# A nanobody against a putative tail fiber assembly protein

The binder covers a helical face of its target, a putative tail fiber assembly protein from Enterobacterales, together with a loop near the end of the chain.

Target sequence: MVRSQKCELMKTPFTSAQWQQQAGYEKQHLMGVAKEHIASLQYAVDLKMATDEEQAALAEWKKYCVLLNRVDCSAAPDIQWPELPS

Starting nanobody, numbered sequentially rather than by an antibody scheme: QVQLVESGGALVQPGGSLRLSCAASGFTSKILSVRWYRQAPGKEREWVAGMGYFLGLISYEDSVKGRFTISRDDARNTVYLQMNSLKPEDTAVYYCNVLSDGNYWGQGTQVTVSS

Predicted complex (target, then binder):
């Protein structure tokens, strides 16, 4: 007896909610990475000891955080993630 | 240094198959997701397939469902796109996108489907 194995072999489509949850995890992880870079530079700037290069790097990482925070997870899985600062 | 190297693009006849590879090296953080994009001449880059590692998700753009399969080999740190039943409309440069401690792109590999 041939059963409807075609129905059993088809994957259940993942919901947009699941993809949005995945994107939320990704965003949180990238924010954490950025915060670590910012913390290492912020003391030099706060103490007025930062080089021009360190001050520029801090600004770029803060800009990266602003761009990350604006990422719309409802566009998942097709999300335009910002590129890392140089 | 982080590198993504796509390979496997070729000229094939309609109905043919290709397997694209995206070899990742130099990553010190875990990979969070991988996406395949393509860009045909004169068109915007479009998403084709994605694999989300946190929840184990896999999805495909509607026009490639049932024909394309995304997979990975963690031992080789490589992601694949198996493309079957290729059509002229699949002609494009295919790009691998990897999200890890940041967002990384390969340089692309050309796929041409022509009789």

The target's helical face runs from Thr15 to Val33 and mixes polar residues (Gln22, Glu26) with greasy ones (Trp19, Tyr25, Leu30), while the loop offers Pro77, Asp78 and Trp81. All structures and outcomes here are computed, and none is confirmed by experiment. Each mutant is compared with the reference, the best design so far. Changed residues are always the binder's.

## 1. p.Leu57Tyr and p.Asp101Leu

Should p.Leu57Tyr and p.Asp101Leu be made, recognition of the target is predicted to deteriorate. Leu57 in CDR2 nestles against target Phe14, Gln18, Trp19 and Gln22, while Asp101 in CDR3 only grazes the target. Tyrosine may fit that niche poorly, but the mutant has no reliable placement to confirm this.

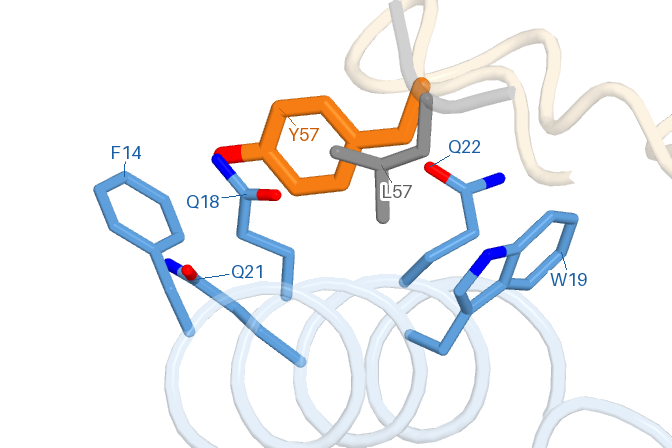
Position 57 in p.Leu57Tyr, with the old side chain gray, the new one orange, and target residues including Trp19 and Gln22 blue. Each close-up shows one of several predicted models, with close polar atoms joined by dashes; the description keeps to bonds found in a majority of the models.

## 2. p.Gly52Leu and p.Tyr53Gln

If p.Gly52Leu and p.Tyr53Gln were made, predicted binding would be badly compromised. Both CDR2 residues brush target Gln22, and Gly52 also skims Trp19. Leucine may crowd this spot, or the loop may need its aromatic ring.

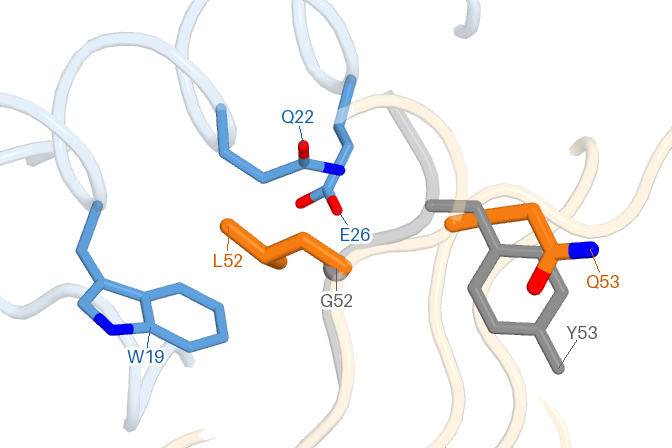
p.Gly52Leu and p.Tyr53Gln, overlaid on the reference pose, with target Trp19, Gln22 and Glu26.

## 3. p.Gly56Tyr and p.Leu99Phe

Put simply, p.Gly56Tyr with p.Leu99Phe makes the modelled binder stick far less tightly. Gly56 in CDR2 lies near target Phe14, and Leu99 in CDR3 rests on Glu26, Leu30 and Trp81. Either new ring could be too bulky.

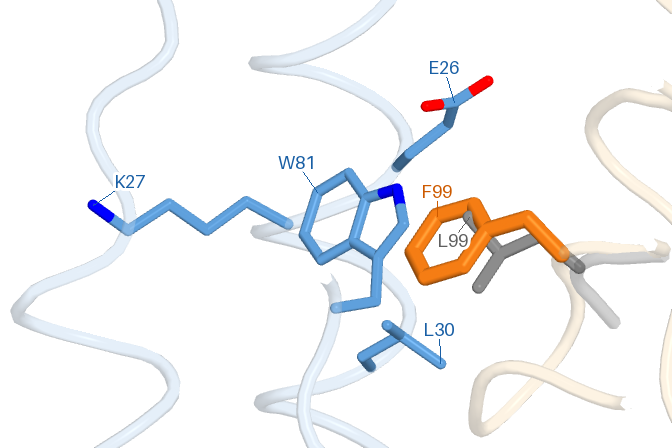
p.Leu99Phe, overlaid on the reference pose, with target Glu26, Leu30 and Trp81.

## 4. p.Gly52Leu and p.Leu57Ala

The p.Gly52Leu, p.Leu57Ala mutant is predicted to bind far worse than the reference. Alanine probably cannot fill Leu57's niche beside target Trp19, although the recurring leucine at 52 could equally be responsible.

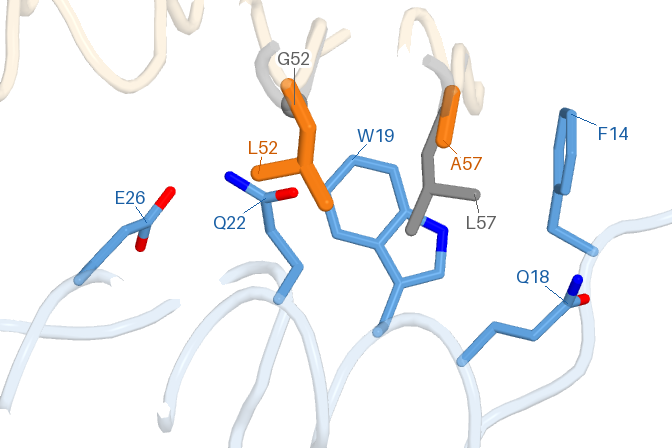
p.Leu57Ala and p.Gly52Leu, overlaid on the reference pose, with target Phe14, Trp19 and Gln22.

## 5. p.Gly50Glu

For p.Gly50Glu, the computed binding outlook is strongly negative. Gly50 in CDR2 lightly touches target Trp19, and the mutant finds no dependable docking position. This lone change suggests there is little room for a side chain, especially a charged one.

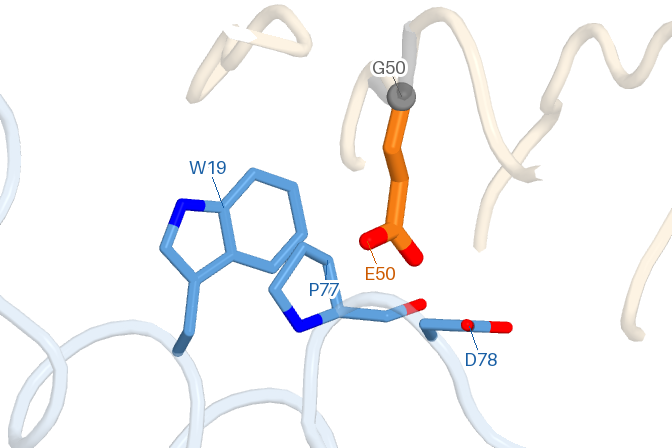
p.Gly50Glu, overlaid on the reference pose, with target Trp19, Pro77 and Asp78.

## 6. p.Gly56Asn

Under p.Gly56Asn, predicted affinity moves upward, and the mutant becomes the reference. Asparagine only skims target Phe14, as glycine does, so contacts do not explain the gain. It may steady the CDR2 turn, since it readily adopts backbone angles typical of glycine.

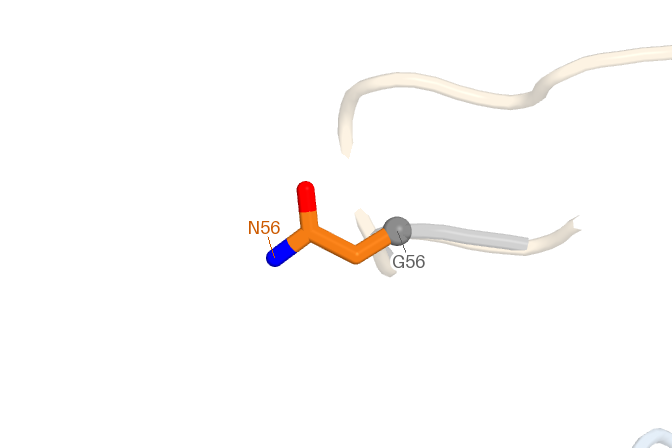
p.Gly56Asn, with no target residue close enough to draw.

## 7. p.Gly50Thr and p.Leu57Tyr

Should p.Gly50Thr and p.Leu57Tyr be made, predicted recognition deteriorates sharply. Both add bulk beside target Trp19. Crowding is plausible given the earlier mutants at these positions, but the two effects cannot be separated.

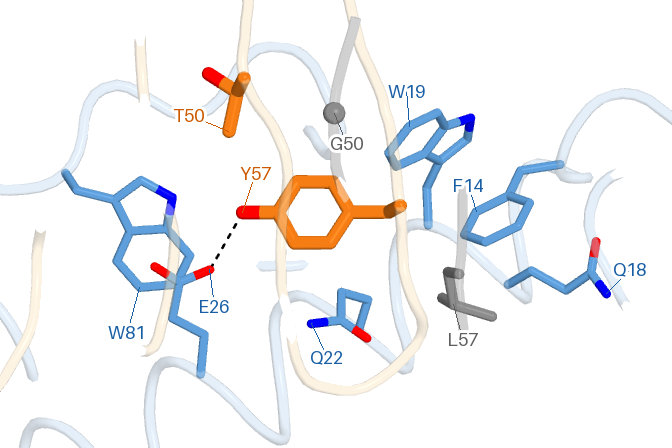
p.Leu57Tyr and p.Gly50Thr with target residues including Phe14, Trp19 and Gln22.

## 8. p.Ser33Asp and p.Ile58Val

If p.Ser33Asp and p.Ile58Val were made, modelled binding would be severely compromised. Ser33 in CDR1 hydrogen-bonds to target Glu26, which aspartate would probably repel. Ile58 in CDR2 only grazes Phe14 and Trp19, though its shortening may contribute.

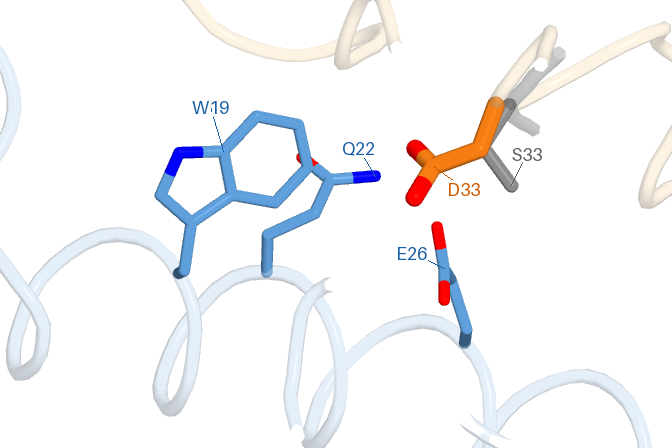
p.Ser33Asp, overlaid on the reference pose, with target Trp19, Gln22 and Glu26.

## 9. p.Leu55Gly and p.Ile58Thr

With p.Leu55Gly and p.Ile58Thr, the binder is expected to stick far less tightly. Leu55 in CDR2 lies against target Gln21, Gln22 and Tyr25, with a backbone hydrogen bond to Gln22. Glycine removes that side chain, while threonine makes position 58 more polar.

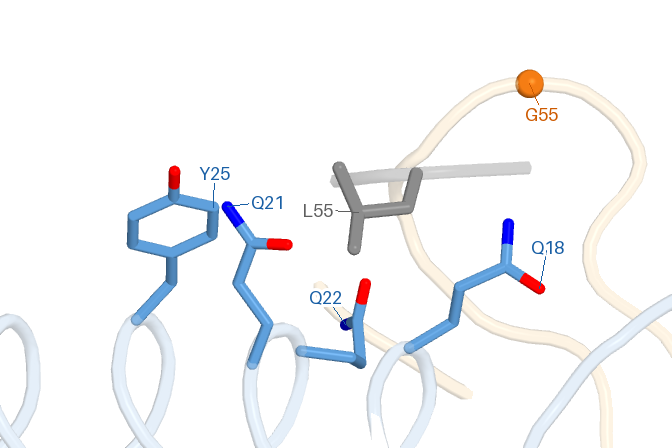
p.Leu55Gly, overlaid on the reference pose, with target Gln21, Gln22 and Tyr25.

## 10. p.Leu55Gly

According to the prediction, p.Leu55Gly alone binds far worse than the reference, so the loss needs no help from position 58. Leucine probably both covers the target helix and restrains the backbone that bonds to Gln22.

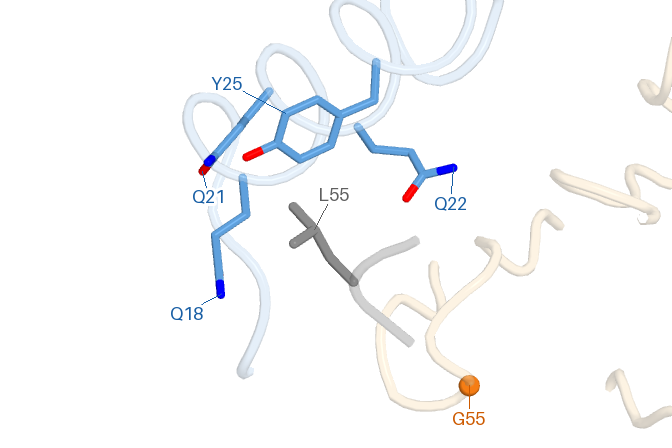
p.Leu55Gly, overlaid on the reference pose, with target Gln18, Gln21, Gln22 and Tyr25.

## 11. p.Lys30Asn and p.Ser33Trp

For p.Lys30Asn with p.Ser33Trp, the predicted binding outlook is strongly negative. In this reference, Lys30 in CDR1 merely brushes target His29. The likelier cause is tryptophan, which replaces the small hydroxyl bonded to Glu26 with a large ring.

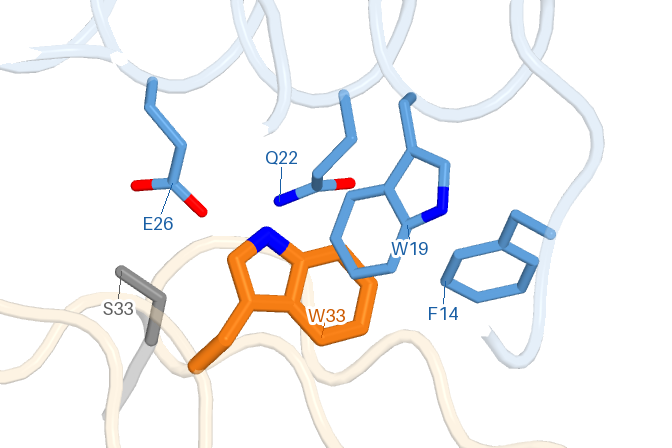
p.Ser33Trp with target Phe14, Trp19, Gln22 and Glu26.

## 12. p.Phe54Tyr and p.Leu99Val

Under p.Phe54Tyr and p.Leu99Val, computed affinity rises, and both are carried forward. Tyr54 in CDR2 keeps the backbone bond to target Gln22 and the packing against Gln22 and Tyr25, but leaves Glu26. Val99 keeps Glu26 and Leu30 but leaves Trp81. Lost contacts do not explain a gain, and neither change can be credited alone.

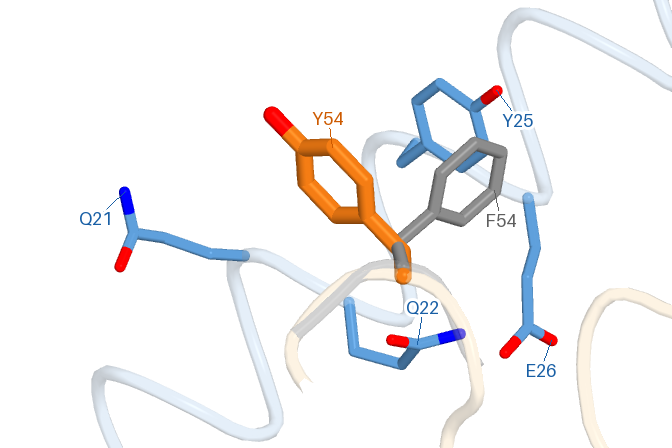
p.Phe54Tyr with target Gln21, Gln22, Tyr25 and Glu26.

## 13. p.Leu55Gly and p.Asn103Pro

Should p.Leu55Gly and p.Asn103Pro be made, recognition is expected to deteriorate. Gly55 has no lasting contact with the target. Pro103 in CDR3 rests on target Leu30, Trp81 and Leu84 but cannot donate asparagine's hydrogen bond to the Trp81 backbone.

Elsewhere, binder Tyr53 takes over Tyr54's backbone bond to Gln22, and framework Tyr37 trades packing on Asp78 for a bond to the Ile79 backbone. These shifts apparently fail to compensate.

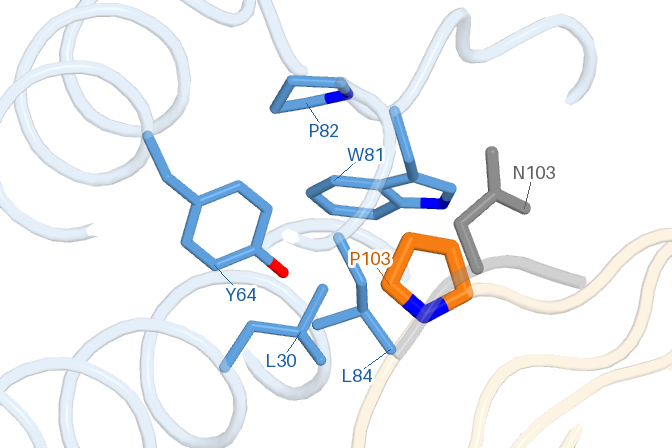
p.Asn103Pro with target residues including Leu30, Trp81 and Leu84.

## 14. p.Gly50Leu and p.Tyr54Gly

If p.Gly50Leu and p.Tyr54Gly were made, predicted binding would suffer greatly. Leucine adds bulk beside target Trp19, while glycine removes the ring lying on Gln22 and Tyr25. Either could account for the loss.

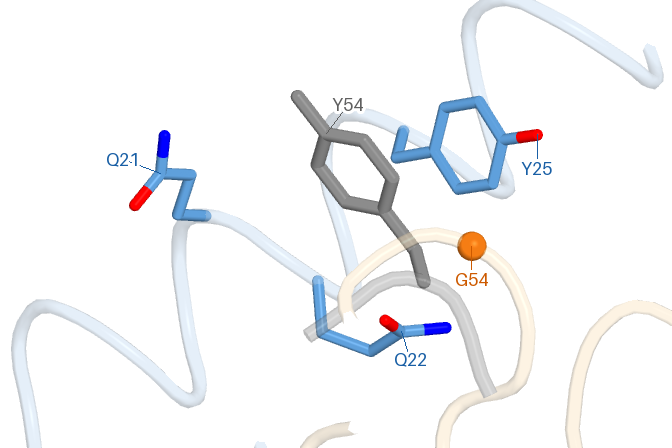
p.Tyr54Gly with target Gln21, Gln22 and Tyr25.

## 15. p.Val34Thr and p.Arg35Lys

Together, p.Val34Thr and p.Arg35Lys make the modelled binder stick more tightly, and both join the reference. In CDR1, neither residue at 34 steadily touches the target. Lys35 gives up arginine's salt bridge to target Glu26, keeps the hydrogen bond to the Pro77 backbone and now packs against Pro77. Binder Asp101 also settles onto target Val33. A closer fit may outweigh the lost ion pair, though the changes are not tested apart.

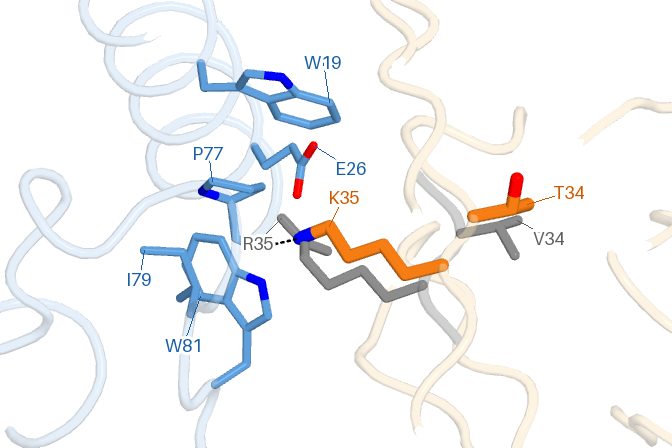
p.Arg35Lys and p.Val34Thr with target residues including Glu26, Pro77 and Trp81.

## 16. p.Leu55Gly and p.Asn103Pro

On the updated reference, the p.Leu55Gly, p.Asn103Pro mutant is predicted to bind far worse. It again gives up leucine's packing on target Gln18, Gln21 and Gln22 and asparagine's bond to Trp81. This time no credible pose emerges, and the reference contacts do not explain the steeper fall.

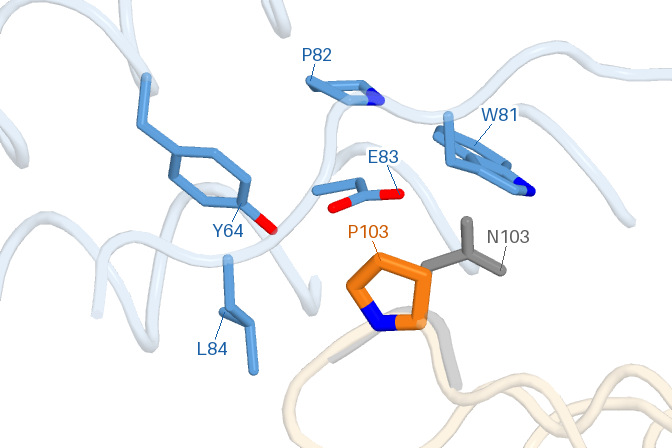
p.Asn103Pro, overlaid on the reference pose, with target residues including Trp81, Pro82 and Leu84.

## The resulting design

The best design is mutant 15, carrying p.Val34Thr, p.Arg35Lys, p.Phe54Tyr, p.Gly56Asn and p.Leu99Val. It is predicted to bind far better than the start, with a confidently modelled interface.

Final sequence: QVQLVESGGALVQPGGSLRLSCAASGFTSKILSTKWYRQAPGKEREWVAGMGYYLNLISYEDSVKGRFTISRDDARNTVYLQMNSLKPEDTAVYYCNVVSDGNYWGQGTQVTVSS

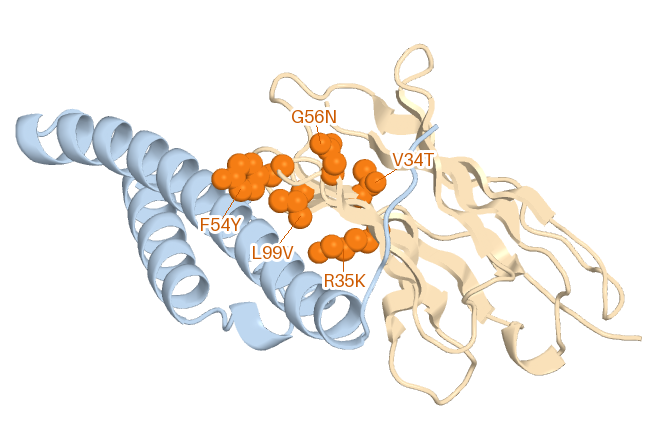
The whole final complex, with the target pale blue, the binder pale orange and the changed side chains as orange spheres.

## What this target wants

Along the helix, the predictions favor an aromatic ring at binder position 54 and leucines at 55 and 57, covering the target from Gln18 to Tyr25. The backbones of binder residues 32, 54 and 55 bond to target Gln22, while small hydroxyls at 33 and 59 engage Glu26 and Trp19. They also favor asparagine at 56 and a compact aliphatic residue at 99, against target Leu30.

At the target loop, the favored design pairs binder Lys35 with Pro77 and Asn103 with the Trp81 backbone. Framework Tyr37, Arg45 and Trp47, never varied, cover target Pro77, Asp78 and Gln80. The salt bridge to Glu26 appears dispensable.

The clearest changes to avoid, on these predictions, are glutamate at 50 and glycine at 55. Evidence from paired changes also argues against other side chains at 50, leucine at 52, acid or bulk at 33, tyrosine or alanine at 57, and proline at 103.